Interviewer: A phenylalanine sits on a loop of our target, an NTF2 fold immunity protein from Pseudomonas, and a helical minibinder lies against it.

The target reads: MSDALTVLKDFMTEMNEWENEYYDLLMKHIECGEDTELIDDQYIEKLKTILERHVLNVGKNYRKLISLNSGSPTTYNFERDVIKPIESTPKQITSLHQQSVGFKNEFKITLKKLEATWKISNRQLLDENDKWYPASI

The starting binder reads: MSPRQKLIKELRKIKKEDPEKAKVVLQLANNDDPSKSQVERILEKIPDISAALLKALLDIAKERNPDHADEIEEVFIKKLKELEKK

The predicted pose of the binder on its target:
Amino acid sequence: MSDALTVLKDFMTEMNEWENEYYDLLMKHIECGEDTELIDDQYIEKLKTILERHVLNVGKNYRKLISLNSGSPTTYNFERDVIKPIESTPKQITSLHQQSVGFKNEFKITLKKLEATWKISNRQLLDENDKWYPASI
Amino acid sequence: MSPRQKLIKELRKIKKEDPEKAKVVLQLANNDDPSKSQVERILEKIPDISAALLKALLDIAKERNPDHADEIEEVFIKKLKELEKK
Repeated sequence: MSDALTVLKDFMTEMNEWENEYYDLLMKHIECGEDTELIDDQYIEKLKTILERHVLNVGKNYRKLISLNSGSPTTYNFERDVIKPIESTPKQITSLHQQSVGFKNEFKITLKKLEATWKISNRQLLDENDKWYPASI
Repeated sequence: MSPRQKLIKELRKIKKEDPEKAKVVLQLANNDDPSKSQVERILEKIPDISAALLKALLDIAKERNPDHADEIEEVFIKKLKELEKK
């Protein structure tokens, strides 16, 4: 498994855990009528740590910190979803990501190597007209 | 009040008797980039959605991706008009 694919796997795994944990807490607070501000603050910080570790802070990549949400099924799950590398250069790897459940969106996820570190640089979504457009992370 | 805070406020009005509606709403809210058809299919699952909740969902989509939100706004506006005309 390439270093870039390892970064992608780690990112997806960390996000899957984050989404599952936050979703469960969010649903409990909504069902009980409890205030979500404290868990929101906690999960913003956790998300920021994940993004800073694996994702370049460019474009729309960090927008989830502003409009924080979590649902079920999760957005990323490396074992559940289909990941297929399609383009590879020494400094850039692009993979297709097909969600197997939920909305079943198809994405292109690009990682770039900066110095010795691979990070996600952008994501694109395939729309219903087979056109790729920029997507947030 | 942020779009997300508005969403949470509206979801609290859905009592524990309808947790499946809350799940469906959050499924849509958590999709950063829904297509028109995906929005339509989700809204069909919650035909009695409140106007306030529908507006909160649109505001979230606009906050996350304003250019994409313009494409799906037609679906939200159409549904909002249907709710107001009943």

What surrounds that residue, and how do we judge binding?

Designer: That is the target's Phe103, in a site that also spans helices, strands and a serine- and glycine-rich loop. Every structure and outcome here is a computed prediction, with no measured affinity behind it.

Interviewer: Each variant builds on the working design, the best so far. How does L26Q+N31Q change binding?

Designer: It boosts predicted binding. In the binder's second helix, Gln26 gives up leucine's contact with target Leu26, stays against Tyr23 and Met27, and hydrogen-bonds to the Ser70 backbone. Loop residue Gln31 keeps touching target Phe103 and now reaches Asn105. Amides seem to suit these partly polar surroundings, though either mutation could be responsible. Both enter the working design.

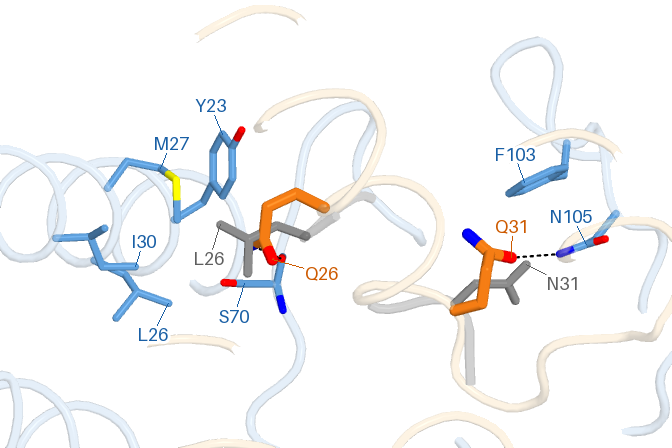
L26Q+N31Q near target Tyr23, Met27, Ser70, Phe103 and Asn105, with old side chains gray, new ones orange and target residues blue. In every panel, a dashed line is a polar contact in that particular model; the text counts only contacts that most of the models share.

Interviewer: Is binding diminished in R4H+Q38N?

Designer: Yes, greatly, by prediction. Arg4, in the first helix, bonds to target Tyr22 and Asp40; Gln38, in the third, meets target Phe103 and Asn105. Shorter replacements may fall short of those partners, but the variant has no dependable placement to inspect.

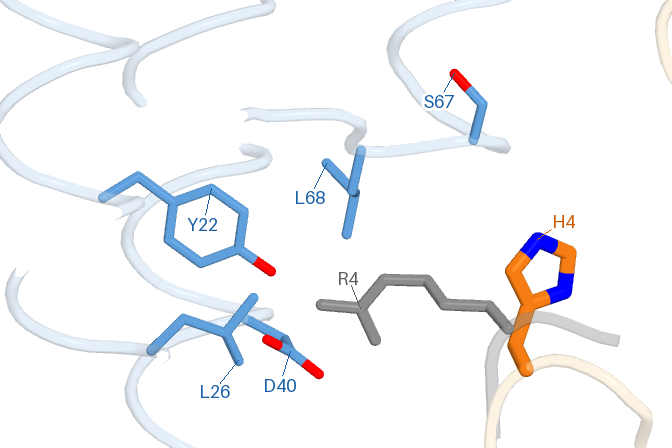
R4H overlaid on the earlier pose, near target Tyr22, Asp40 and Leu68.

Interviewer: Does R12V+A29I bind more or less avidly than the working design?

Designer: Much less avidly, in the model. Valine cannot make the hydrogen bond from first-helix Arg12 to the target's Glu34 backbone, and rests on Met27 and Glu31 instead. Second-helix Ile29 gains a backbone bond to target Asn69, but binder Gln26 loses its Ser70 bond. Those lost polar links may outweigh the gains.

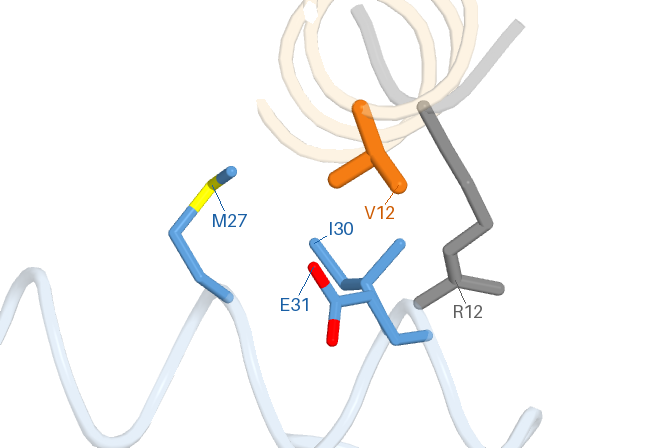
R12V near target Met27, Ile30 and Glu31, with the old binder overlaid on the new pose.

Interviewer: In which direction does Q38D+P66E+H68R push binding?

Designer: Steeply downward, the prediction says, with no reliable pose. Binder Gln38 becomes shorter and charged beside target Phe103. In a binder loop, Pro66 has no steady contact but may provide stiffness, while His68 leans on target Tyr133. Any of these mutations could be costly.

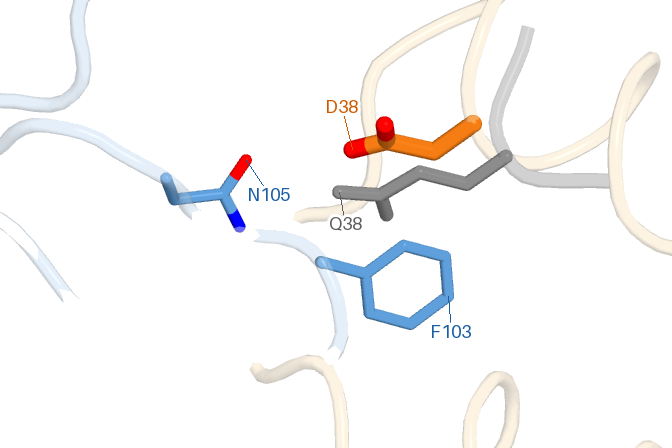
Q38D beside target Phe103 and Asn105.

Interviewer: What does Q27L+R64Q do to binding?

Designer: It badly erodes computed binding. Second-helix Leu27 keeps glutamine's contact with target Phe103 and adds Gly102. In the fourth helix, Gln64 abandons arginine's place against target Asn69 and makes a backbone bond to Arg63. These modest shifts don't explain so large a drop.

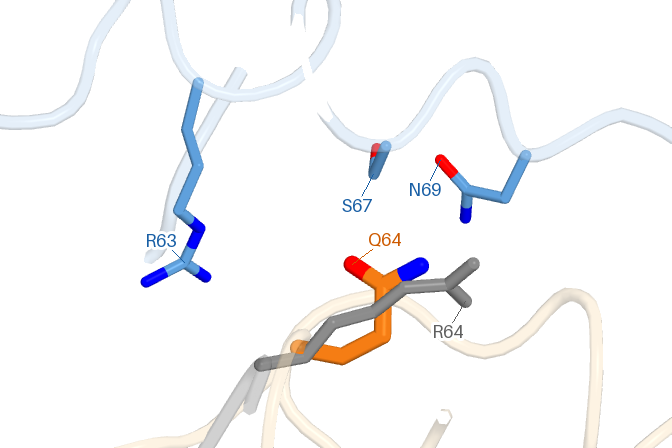
R64Q among target Arg63, Ser67 and Asn69.

Interviewer: Does Q27V+Q38R diminish binding?

Designer: Yes, predicted binding falls sharply, and no trustworthy complex emerges. Both binder glutamines lie against target Phe103. Short, branched valine and long, charged arginine may each fit poorly around that ring.

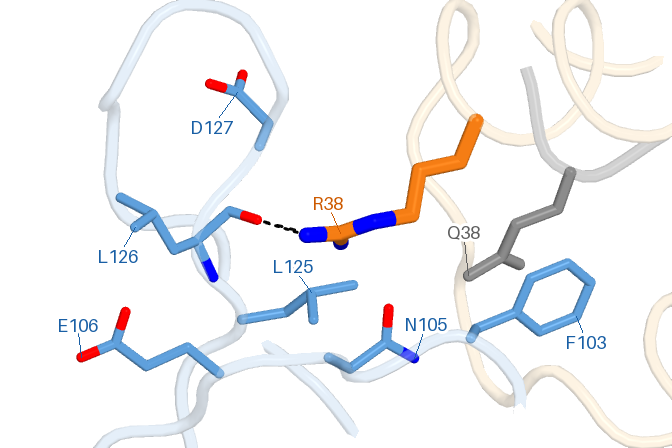
Q38R near target Phe103, Asn105 and Leu125.

Interviewer: Would K23V+S37E bind less avidly or more?

Designer: Far less avidly, by prediction, and its placement is uncertain. Second-helix Lys23 only grazes target Tyr23, but third-helix Ser37 hydrogen-bonds to target Glu128. A glutamate there would face another negative charge, so repulsion is a plausible cause.

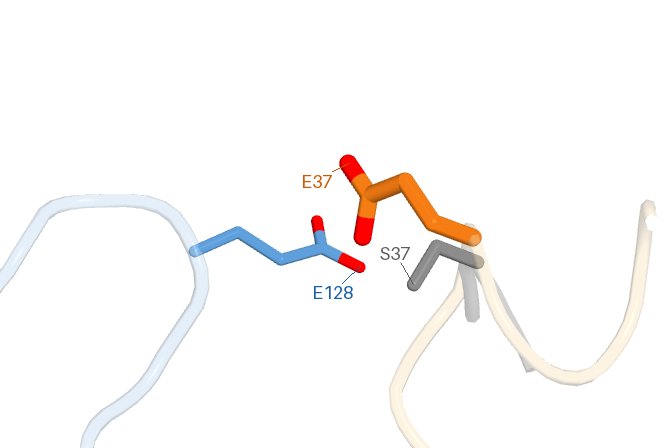
S37E overlaid on the earlier pose, beside target Glu128.

Interviewer: Which way does I8F+H68L move binding?

Designer: Far downward in the model. In the first helix, Phe8 extends isoleucine's contact with target Ile30 to Leu26 and Thr36. However, binder Leu68 loses histidine's hold on target Tyr133. That ring contact may matter more than the added packing, or phenylalanine may itself fit poorly.

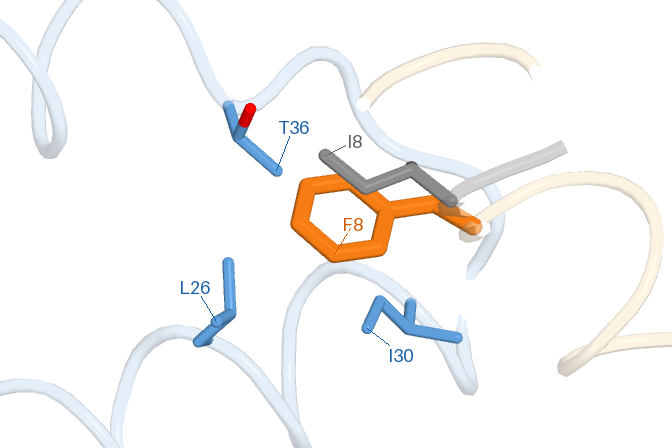
I8F against target Leu26, Ile30 and Thr36.

Interviewer: How is binding affected by R64I+N65D?

Designer: It is predicted to erode severely. Binder Ile64 leaves target Asn69 for Arg63 and Ile66, while loop residue 65 trades a hydrogen bond to target Tyr133 for a salt bridge with Lys60. The whole binder sits differently, so these contacts are no simple additions to the old interface.

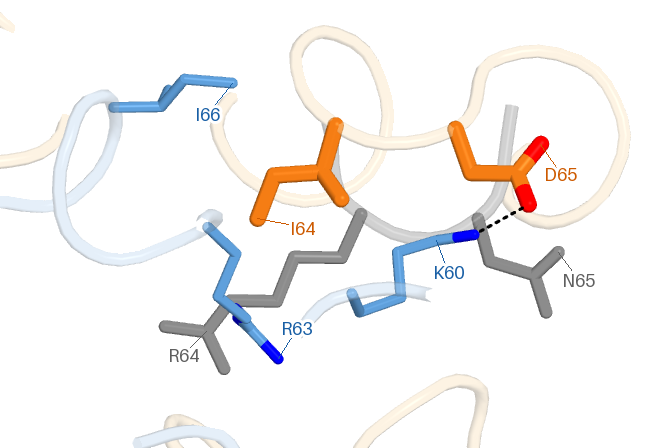
R64I+N65D near target Lys60, Arg63 and Ile66, with the old binder overlaid on the new pose.

Interviewer: Is binding weakened in Q27R+D32E?

Designer: Yes, heavily, according to the model, which finds no convincing pose. Binder loop residue Asp32 pairs with target Lys64 and Arg123 and bonds to Asn69. Glutamate keeps the charge, but its extra carbon may spoil the geometry. Alternatively, binder Arg27 may be unwelcome beside target Phe103.

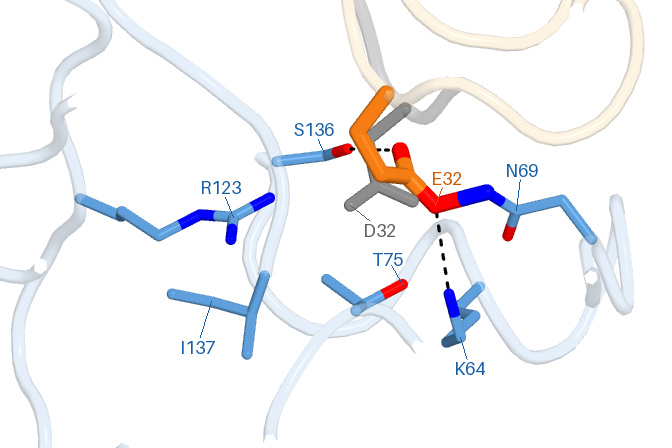
D32E among target Lys64, Asn69 and Arg123.

Interviewer: Is I42L+R64Q a more or less avid binder?

Designer: Much less avid, as computed. Third-helix Leu42 touches target Phe103, as isoleucine does. Binder Gln64 leaves target Asn69 to bond with Ser67 and Ser136, while binder Asn30 loses bonds to target Glu19 and Gly71. Every replacement of Arg64 so far accompanies a large drop, which makes it a suspect.

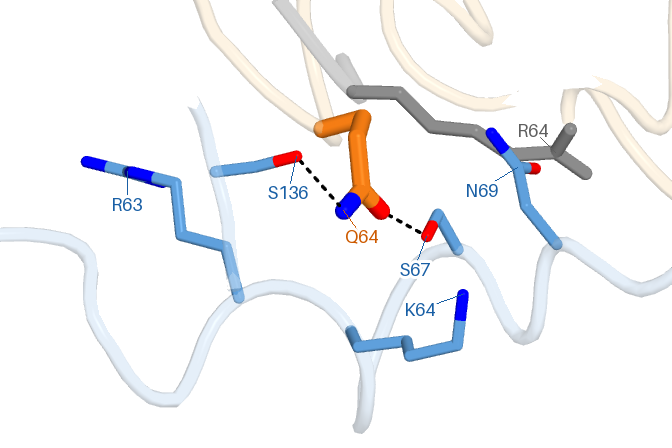
R64Q near target Ser67, Asn69 and Ser136, with the old binder overlaid on the new pose.

Interviewer: Where does L11A+R41H+D67F push binding?

Designer: A long way down, in the prediction. First-helix Leu11 rests on target Ile30, and third-helix Arg41 on Phe103; their shorter replacements hold neither. Loop residue 67 merely brushes target Tyr133 either way. Lost packing is a likely reason.

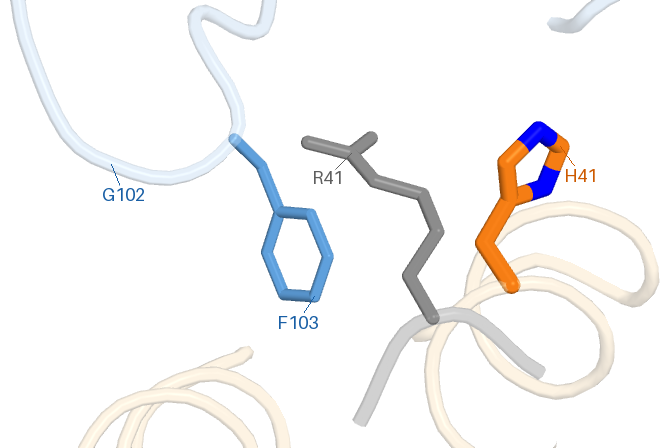
R41H beside target Gly102 and Phe103.

Interviewer: What happens to binding with Q38T+D67P?

Designer: Modelled binding erodes drastically, leaving no credible arrangement. Threonine may not span target Phe103 and Asn105 as binder Gln38 does. Binder Asp67 scarcely meets target Tyr133, but proline could reshape its loop.

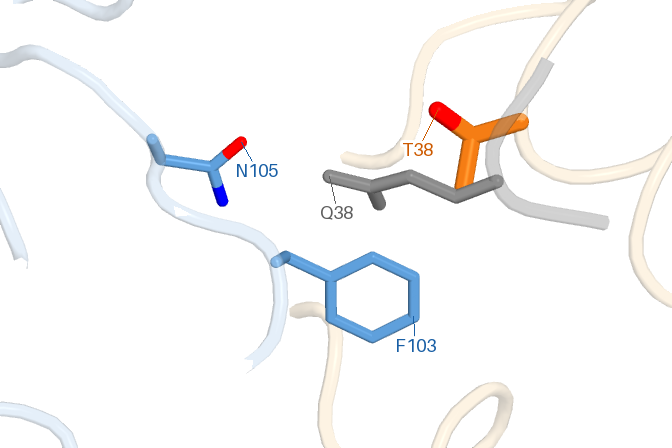
Q38T next to target Phe103 and Asn105.

Interviewer: Is binding diminished in I8R+A29L?

Designer: No, it is predicted to be enhanced. Binder Arg8 retains isoleucine's contact with target Ile30, adds Leu26, hydrogen-bonds to Tyr22 and Thr36, and forms a salt bridge with Asp40. A greasy stem with a charged tip seems suited to this mixed patch, although binder Arg4 loses its Tyr22 bond. Binder Leu29 only skims target Asn69 and Ser70, yet may contribute. Both join the working design.

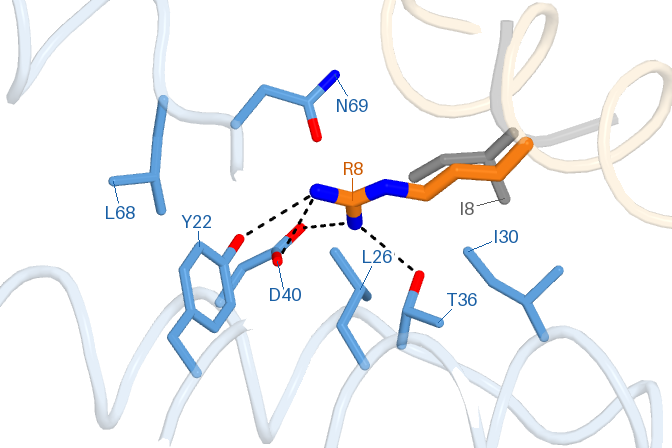
I8R among target Tyr22, Leu26, Ile30, Thr36 and Asp40.

Interviewer: Does N30G+S35T+D48G bind less or more avidly than that design?

Designer: More avidly, the model says. Second-helix Gly30 surrenders asparagine's bonds to the backbone of target Gly71 and Pro73, hardly touching that loop. Binder loop residue Thr35 settles on target Tyr133, where serine has no steady contact. Position 48, in another binder loop, makes no lasting contact either way. Threonine's methyl or the room glycine leaves might help, but neither is tested alone. All three are carried forward.

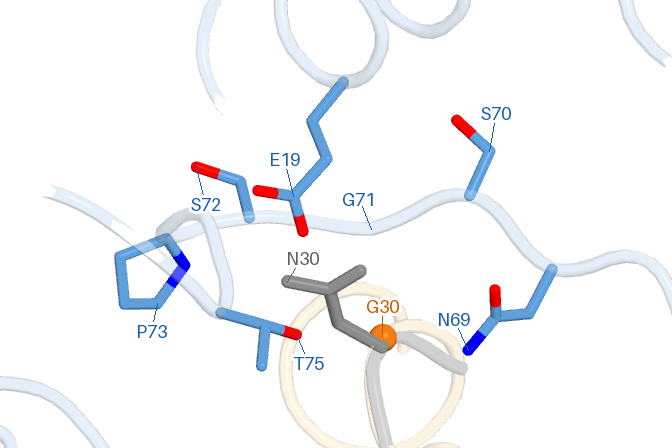
N30G beside target Asn69, Ser70, Gly71 and Pro73.

Interviewer: In which direction does D33A+Q38D take binding?

Designer: Sharply downward, by prediction. Binder loop residue Asp33 makes a salt bridge with target Lys60 and hydrogen bonds with Ser136, which alanine cannot supply. Binder Asp38 still touches target Phe103 but loses Asn105. Both losses could count.

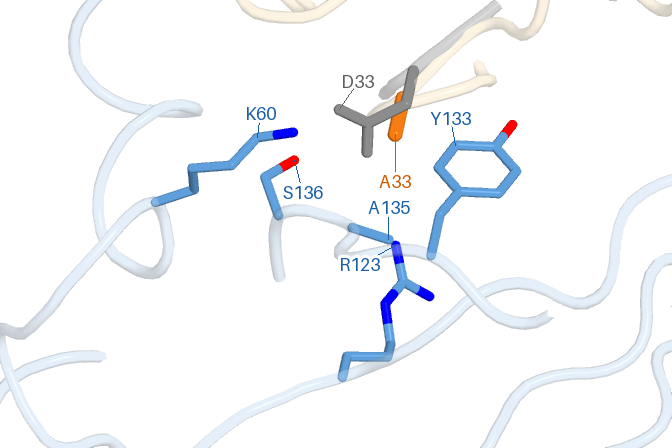
D33A near target Lys60, Ala135 and Ser136.

Interviewer: How does R12N+S37T+Q38D alter binding?

Designer: It greatly erodes expected binding. Binder Asn12 touches target Ile30 but lacks arginine's bonds to the Ile30 and Glu31 backbone. Binder position 37 only grazes target Glu128, before and after. Here Asp38 keeps both target Phe103 and Asn105, so the shortened residue 12 is a suspect, though the added negative charge may also hurt.

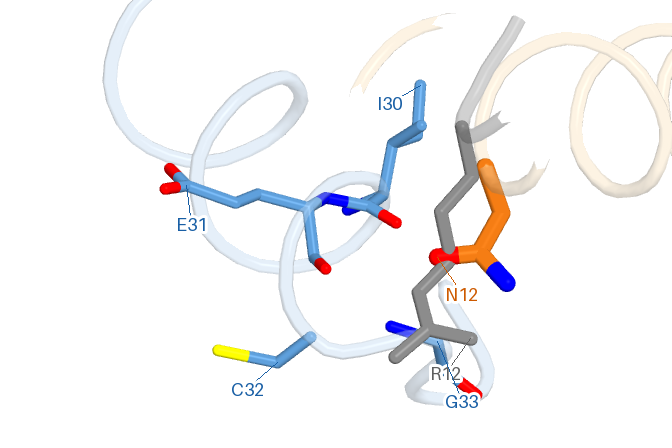
R12N beside target Ile30, Glu31 and Gly33.

Interviewer: Which design comes out best overall?

Designer: The one carrying I8R+L26Q+A29L+N30G+N31Q+S35T+D48G. Its predicted binding is far better than the starting binder's, and its interface is modelled with confidence.

Its sequence is: MSPRQKLRKELRKIKKEDPEKAKVVQQLLGQDDPTKSQVERILEKIPGISAALLKALLDIAKERNPDHADEIEEVFIKKLKELEKK

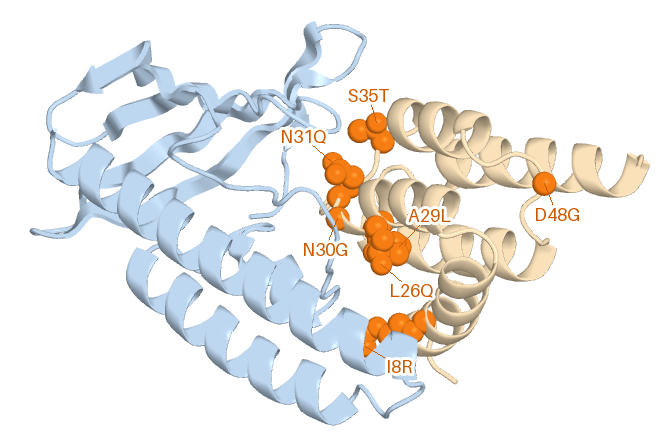
The final complex, with the target pale blue, the binder pale orange and side chains that differ from the start as orange spheres.

Interviewer: So what does this target want from a binder?

Designer: The predictions favor surrounding target Phe103 with binder Gln27, Gln31, Gln38, Arg41 and Ile42, with Gln31 and Gln38 also bonding to target Asn105. Along the target's helices they favor long side chains that both pack and bond: binder Arg4 and Arg8 at target Asp40, Arg12 at the Ile30 backbone, and Lys15 at Glu31. Binder Leu11 and Gln26 cover target Met27.

They also favor aspartates at binder positions 32 and 33, facing target Lys64, Arg123 and Lys60; Thr35 and His68 against target Tyr133; and binder Arg64 against target Asn69. Glycine suffices at binder position 30.

They discourage replacing binder Gln27, Gln38 or Arg64, shortening the contacting arginines, disturbing those aspartates, or placing an acid opposite target Glu128. Because mutations always come in groups here, each preference is an inference, and extra contacts alone do not ensure better predicted binding.